# Shaping a minibinder against a BPSL0761 family protein

The starting design is a helical minibinder that lays its first two helices against a mostly helical surface of a BPSL0761 family protein from Roseateles.

Target sequence, possibly one domain of the protein: MTVPHERMRALRWGAELLPMIEQDDSVPTLFRVRAALVQINYPQPLPLLEIVLTDAPAMPLVWAQAIDDARQLFDDLMRSGLGRQETRHLLRFTRRHFAEHFLLGYWTLVLEGVSLKDWLLPERDW

Starting design: MADLRELVLRYIRNIPFNERTARAVRRVLRILTRSARDDGADPEELQEIIREIDRIVARKAARQ

Here is the predicted structure of the unmutated complex.
């Protein structure tokens, strides 16, 4: 199970992983092009934090689509076993908390009216 | 996995035309061009994708 701060951290790591995949010459062309395309709409850490802190009711749809495209890319690349050591290490770390049902979770969040803050920032329970 | 051509067209048709997105498109074109030398790439398919990207970008530029 992934908790909000792990989810948010994974999204920030995804922002680092995408350019790493794009620039990794040992990764096949399909994956590198996907990484470059996904980056166009993938939310950067500061804008993402801003909508969370301002309690926006939802993120822009193009952001959610880019995040899901990133999840699919990371899943496919993980299965391939391809990529240099640095890419593979960050990929494993990112995928652990990033992959699971993000798009399904997002749809539930929107339909149920759960705030982005509640979903992406840690609760106060320790 | 999904068709590379379809993925490219989906993204590039739907992005706004500005300096940030133009830089991203140039990165994609650079990858495709260099990949024509790489193992496992079909050079003719890659060239077709490059031509389609150029066509789309030209249409967007003409609309400004």
């Amino acid at each position: 199970m992934t908790v909000p701060h792990e989810r948010m951290r994974a999204l920030r790591w995804g922002a680092e992983l995408l350019p790493m995949i794009e620039q990794d010459d040992s990764v096949p062309t399909l994956f590198r092009v996907r990484a470059a395309l996904v980056q166009i709409n993938y939310p950067q850490p500061l804008p993402l934090l801003e909508i969370v802190l301002t309690d926006a009711p939802a993120m822009p749809l193009v952001w959610a689509q880019a995040i899901d495209d990133a999840r699919q890319l990371f899943d496919d690349l993980m299965r391939s076993g391809l990529g240099r050591q640095e890419t593979r290490h960050l990929l494993r770390f990112t995928r652990r908390h990033f992959a699971e049902h993000f798009l399904l979770g997002y749809w539930t969040l929107v339909l149920e009216g759960v705030s982005l803050k509640d979903w992406l920032l840690p609760e106060r329970d320790w | 996995m999904a068709d590379l051509r379809e993925l490219v067209l989906r993204y590039i048709r739907n992005i706004p035309f500005n300096e940030r997105t133009a830089r991203a498109v140039r990165r994609v074109l650079r990858i495709l061009t260099r990949s024509a030398r790489d193992d496992g790439a079909d050079p003719e398919e890659l060239q077709e994708i490059i031509r389609e990207i150029d066509r789309i970008v030209a249409r967007k530029a003409a609309r400004q």

Target residues are always labelled as such, and all others belong to the binder. On helix 1, L4, L7, V8 and Y11 cover a strip formed by target L30, V33, R34, L37 and V38, and Y11 hydrogen-bonds to target D69. Loop residue I15 and helix 2 residues R20 and A24 gather around target I40. Farther along helix 2, R27 forms a salt bridge with target E22, while V28, I31 and L32 cover the area around target V33 and L37, and S35 hydrogen-bonds to target T29.

All structures and changes in binding here come from computation, not measurement. Each round makes substitutions in the reference, the best design so far.

## The helical faces over target V33 and L37

Problem 1. Is the L7V/Y11H variant a poorer binder than the reference?

Solution. Yes, it is predicted to be poorer. On helix 1, L7 lay against target R34 and L37, while Y11 covered target L37 and V38 and bonded to target D69. Both replacements are shorter and may lack reach, but the variant cannot be placed reliably, so its contacts are unknown.

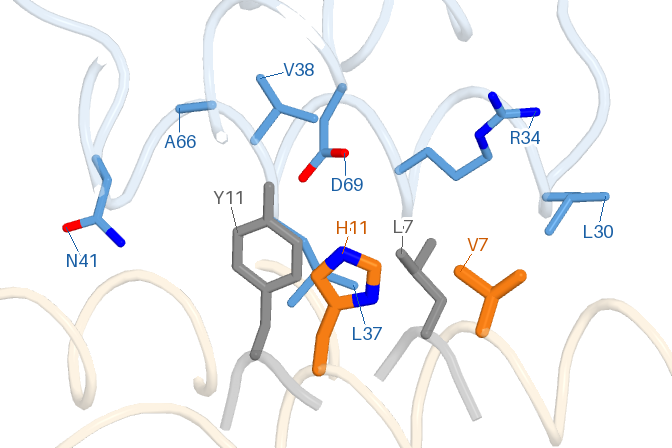
Y11H and L7V near target R34, L37 and D69, with old side chains gray, new ones orange and target residues blue. Dashes in these pictures mark polar contacts in a single prediction; the text counts only contacts that most of the models share.

Problem 2. What does L7M/I31V do to affinity?

Solution. It reduces predicted affinity. I31, on helix 2, rested against target E22, R32 and V33. Valine removes a methyl group there, while methionine makes position 7 more flexible. No dependable pose emerges to show which matters.

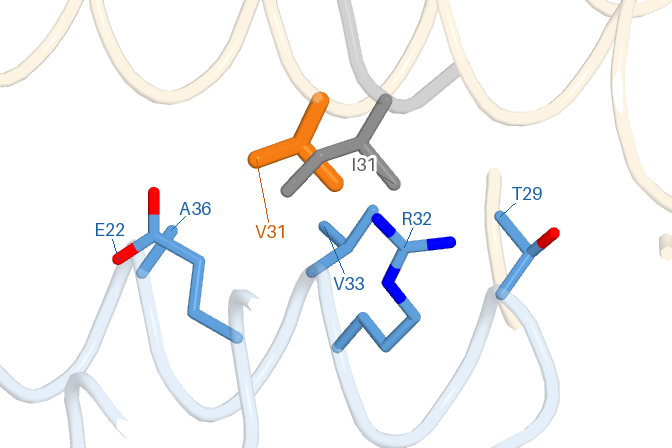
I31V beside target E22, R32 and V33.

Problem 3. If we introduce L7V/T21S, should we expect the binder to improve?

Solution. Yes, improvement is expected, and this becomes the reference. V7 gives up leucine's packing on target L37 and only grazes target R34. S21, on helix 2, brushes target I40 as threonine did. V28 gains contact with target V33, so the smaller side chains may let helix 2 settle more snugly, though neither can be credited alone.

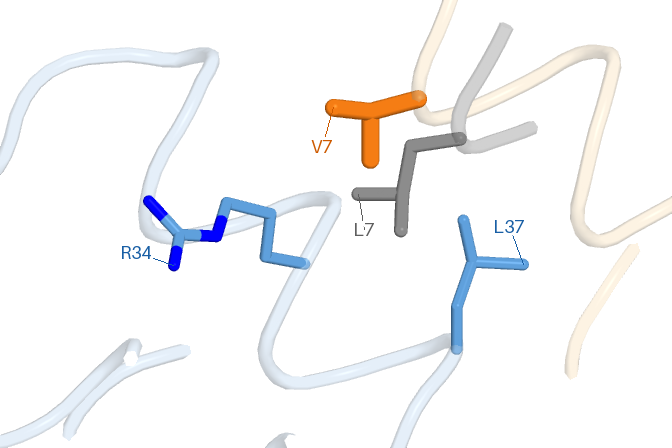
L7V beside target R34 and L37.

Problem 4. Does V7L/S35T push affinity up or down?

Solution. Far down, by prediction. L7 regains its packing on target R34 and L37, and T35, on helix 2, keeps serine's hydrogen bond and packing with target T29. These contacts do not explain the decline, and they show that more packing need not mean a better design.

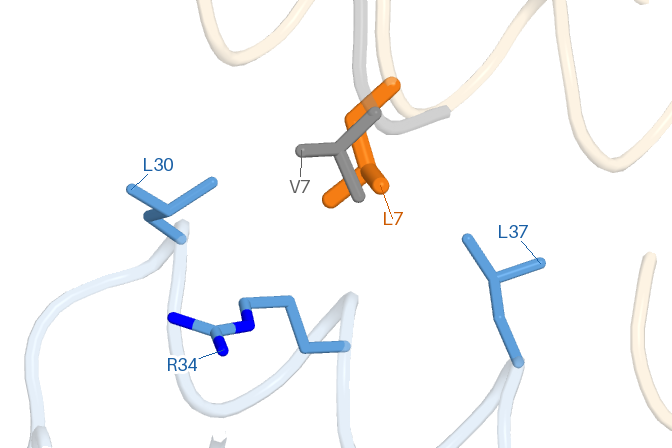
V7L among target L30, R34 and L37.

Problem 5. Does D3E/V8I/Y11H, all on helix 1, make this a weaker binder?

Solution. Yes, it is modelled as much weaker. E3 now lies against target L30, but I8 keeps target V33 while losing target L37. H11 retains only target L37, without tyrosine's bond to target D69. Elsewhere, R20 stops packing on target I40 and S35 loses its bond to target T29. Y11H also featured in round 1, making it a plausible but unproven cause.

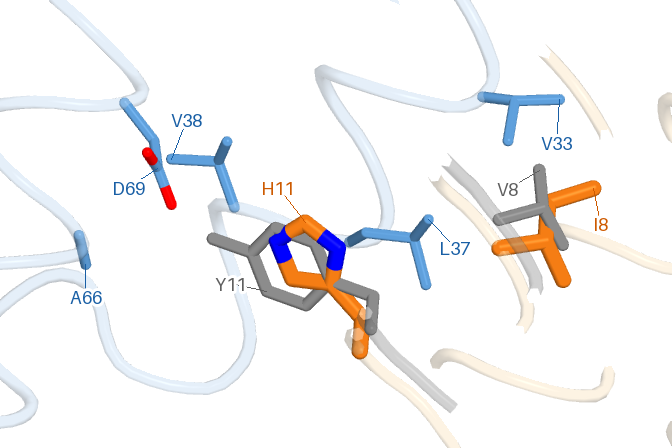
Y11H and V8I near target V33, L37 and D69.

Problem 6. Is V28M/I31N a poorer binder than the reference?

Solution. Yes, far poorer in the prediction, with no trustworthy pose. V28 and I31 both met target V33 from the middle of helix 2. Methionine may crowd this patch, and asparagine brings a polar amide that is costly to bury without hydrogen-bond partners.

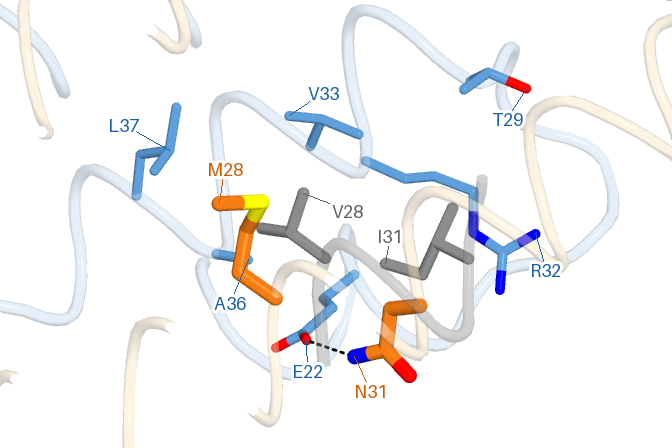
V28M and I31N facing target R32, V33 and L37.

## The flanks at target L30 and I40, and the surface between

Problem 7. What does D3E/P16E do to affinity?

Solution. It raises predicted affinity, and both substitutions enter the reference. D3 scarcely reached target L30, whereas glutamate, one methylene longer, rests against it. Loop position 16 has no lasting target contact before or after. S21 gains packing on target I40, and Y11 loses packing on target D69 but keeps the hydrogen bond. The benefit could come from E3's reach, an altered loop or both.

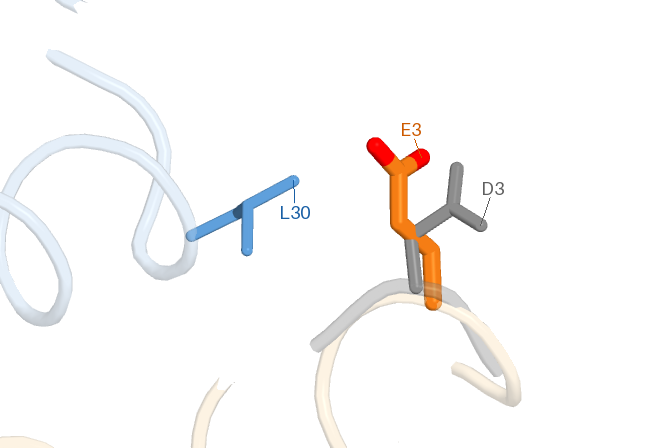
D3E beside target L30.

Problem 8. Should we expect L4Y/Y11R/S35L to improve the binder?

Solution. No, expect a steep decline. L4 sat on target L30 and V33, Y11 bonded to target D69, and S35 bonded to target T29. Tyrosine adds bulk at position 4, and a leucine side chain cannot replace serine's hydrogen bond. Arginine could in principle pair with target D69, but the complex is too uncertain to tell.

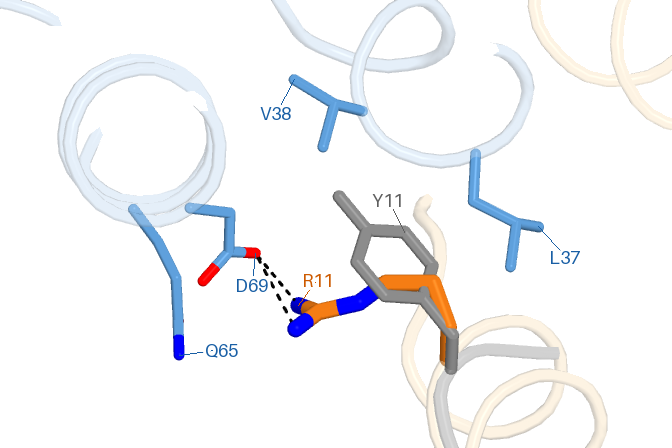
Y11R near target L37, V38 and D69.

Problem 9. Which way does I15V/L32H move affinity?

Solution. Computed affinity goes sharply down. V15 loses isoleucine's hold on target I40. On helix 2, L32 touched only target V33, whereas H32 also reaches target R32 and hydrogen-bonds to target E22. The pose shifts, adding backbone hydrogen bonds with target T29, but R20's bond and S21's packing at target I40 disappear, as does R27's packing on target E22. The new bonds apparently cannot repay those losses.

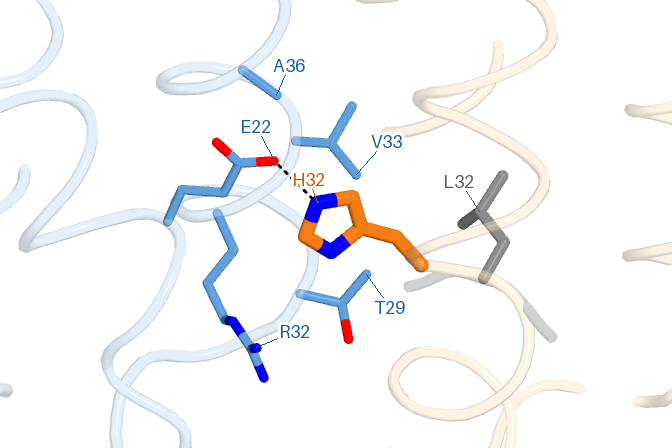
L32H near target E22, R32 and V33.

Problem 10. Does Y11K/R20M weaken the binder?

Solution. Yes, weaker binding is predicted. K11 still leans on target L37 and M20 on target I40, but the hydrogen bonds to target D69 and the target I40 backbone are gone. E3 also leaves target L30. Packing alone seems insufficient here, and lysine's positive charge yields no salt bridge with target D69.

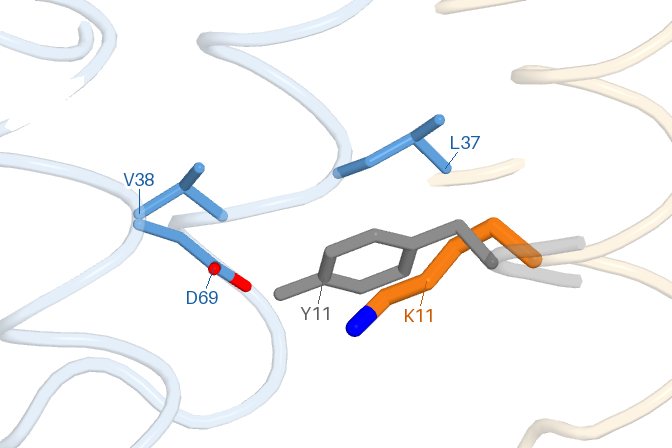
Y11K beside target L37, V38 and D69.

Problem 11. Is E19P/R20K a poorer binder than the reference?

Solution. No, it is predicted to be about equivalent, and the reference stays. Position 19, at the start of helix 2, has no stable target contact as either residue. K20 preserves arginine's packing and backbone hydrogen bond at target I40, suggesting that either long hydrogen-bond donor can serve.

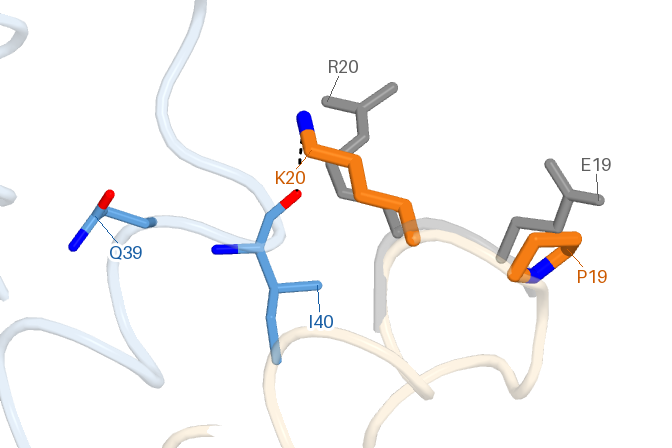
R20K and E19P with target Q39 and I40.

Problem 12. What does Y11F/R20A/I31M do to affinity?

Solution. It greatly reduces modelled affinity. F11 lies against target L37, V38 and D69 but lacks the hydroxyl for a hydrogen bond, and A20 falls short of target I40. M31 adds contact with target E22, while E3 loses target L30. As in round 10, the decline accompanies lost hydrogen bonds at positions 11 and 20, whose effects cannot be separated.

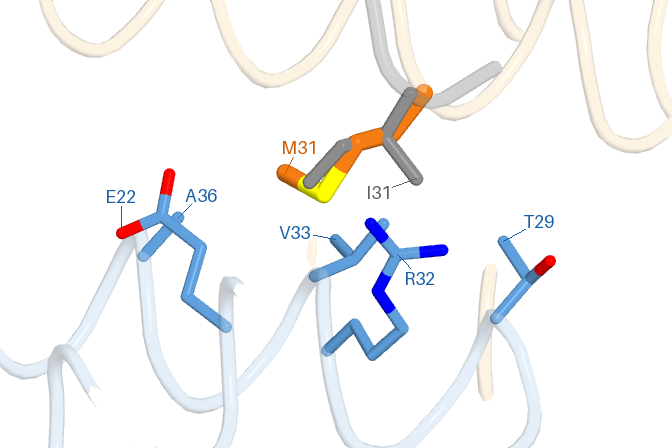
I31M against target E22, R32 and V33.

Problem 13. If we introduce L4G/R27D, should binding improve?

Solution. No, expect no meaningful change, so the reference stands. G4 loses most of leucine's contact with target L30 and V33, and D27 replaces the salt bridge to target E22 with a nearby like charge. New packing by M1 on target L30 and Y11 on target V38 and D69 may compensate, although E3 loses its contact. The salt bridge may also contribute little.

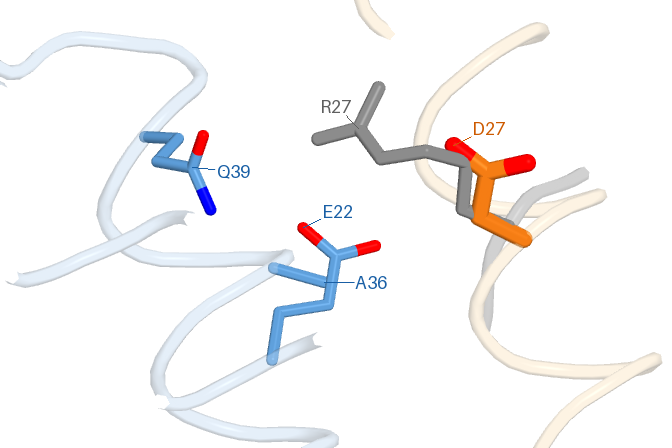
R27D near target E22, A36 and Q39.

Problem 14. Does V7T/I15T/I31V push affinity up or down?

Solution. Down by a large predicted margin, with no reliable placement. In the reference, V7 meets target L30 and R34, I15 meets target I40, and I31 meets target R32 and V33. Adding hydroxyls at positions 7 and 15 while trimming position 31 probably erodes nonpolar packing across the interface.

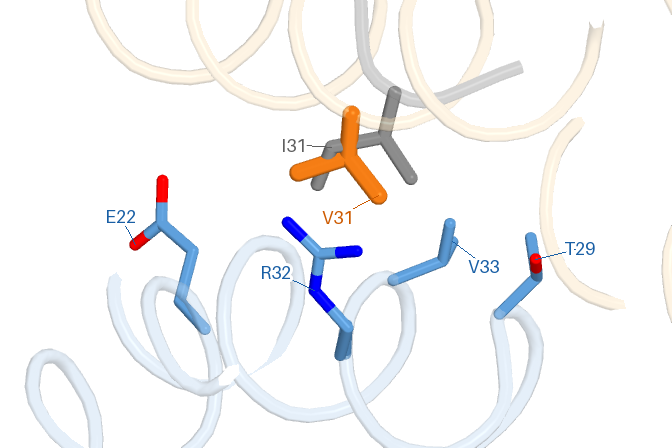
I31V near target T29, R32 and V33.

Problem 15. Does I12R/I15V/R20A make a weaker binder?

Solution. Yes, a far weaker one is predicted, and its pose is uncertain. I12, on helix 1, rested on target L37, a nonpolar neighbour that probably suits arginine poorly. V15 and A20 each lost contact with target I40 in earlier rounds and may do so again.

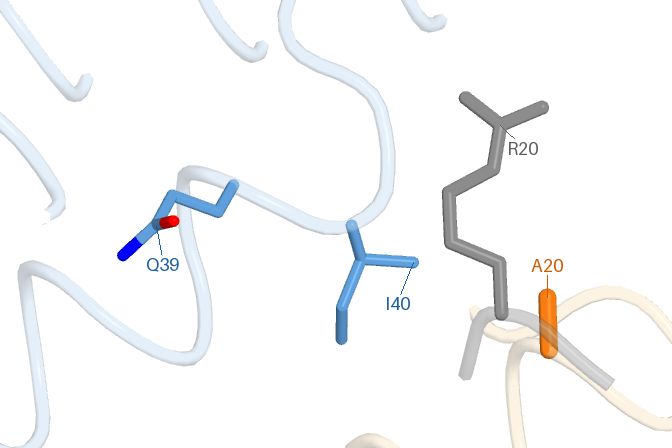
R20A beside target Q39 and I40.

## Helix 3 and the neighbouring contact surface

Problem 16. Is V8I/I15G/Q47L a poorer binder than the reference?

Solution. Yes, it is computed to be much poorer. V8 only skimmed target V33 and L37, I15 lay on target I40, and Q47, on helix 3, made no persistent contact. Glycine removes the side chain at position 15 and may loosen the loop, but without a credible pose this remains an inference.

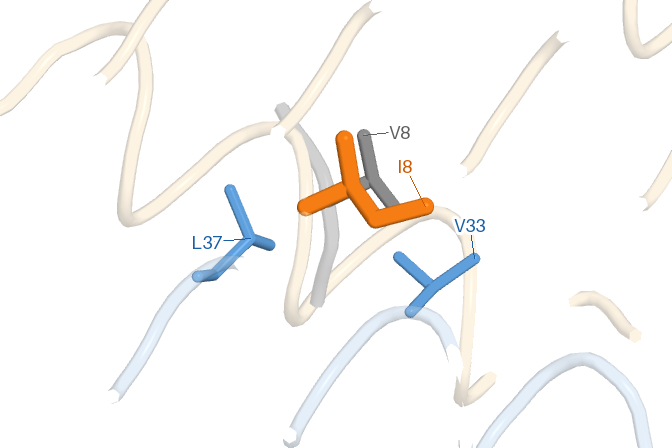
V8I near target V33 and L37, overlaid on the earlier design's pose.

Problem 17. What does R34Q/L46Y/I50V do to affinity?

Solution. It raises predicted affinity, and the variant becomes the reference. None of the original residues touched the target consistently. Y46 now reaches from helix 3 to lie against target T29, Q34 on helix 2 brushes target D25 and R32, and V50 stays out of contact. The ring may usefully extend the interface, and removing a positive charge near target R32 may help, but neither effect is isolated.

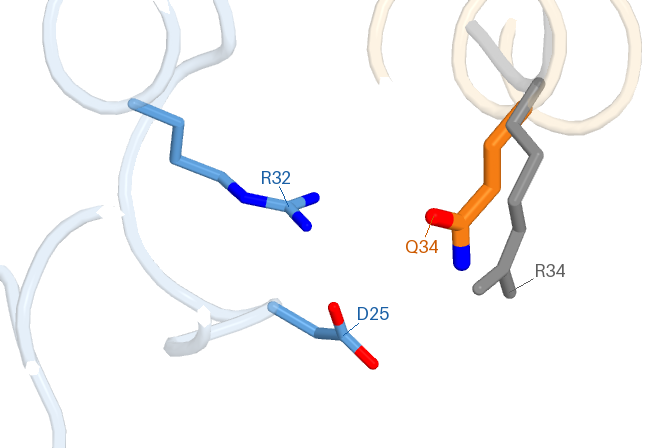
R34Q on the binder near target D25 and R32.

## The whole interface

The best design comes from round 17. It carries D3E/L7V/P16E/T21S/R34Q/L46Y/I50V, has a confidently modelled interface and is predicted to bind far better than the start.

Final design: MAELREVVLRYIRNIEFNERSARAVRRVLRILTQSARDDGADPEEYQEIVREIDRIVARKAARQ

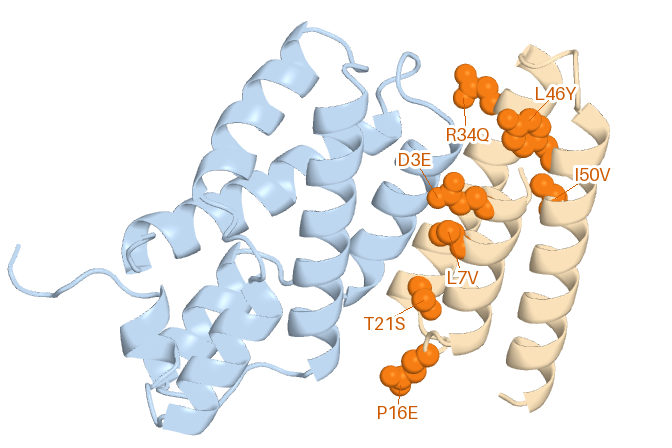
The final complex, with the target pale blue, the binder pale orange and side chains that differ from the start as orange spheres.

The predictions favor a nonpolar centre over target V33 and L37, supplied by V8, V28, I31 and L32, with I15, S21 and A24 around target I40. They also favor hydrogen-bonding side chains at its borders: tyrosine at 11 for target D69, arginine or lysine at 20 for the target I40 backbone, and serine at 35 for target T29. Glutamate at 3 and a compact valine at 7 near target L30, and tyrosine at 46 against target T29, each accompany gains, always alongside other substitutions. L4 and the R27 salt bridge appear more negotiable.

The predictions weigh against shortening I15, replacing I31, putting polar groups into the nonpolar centre, and giving up the hydrogen bonds at positions 11 and 20, even when new contacts appear elsewhere.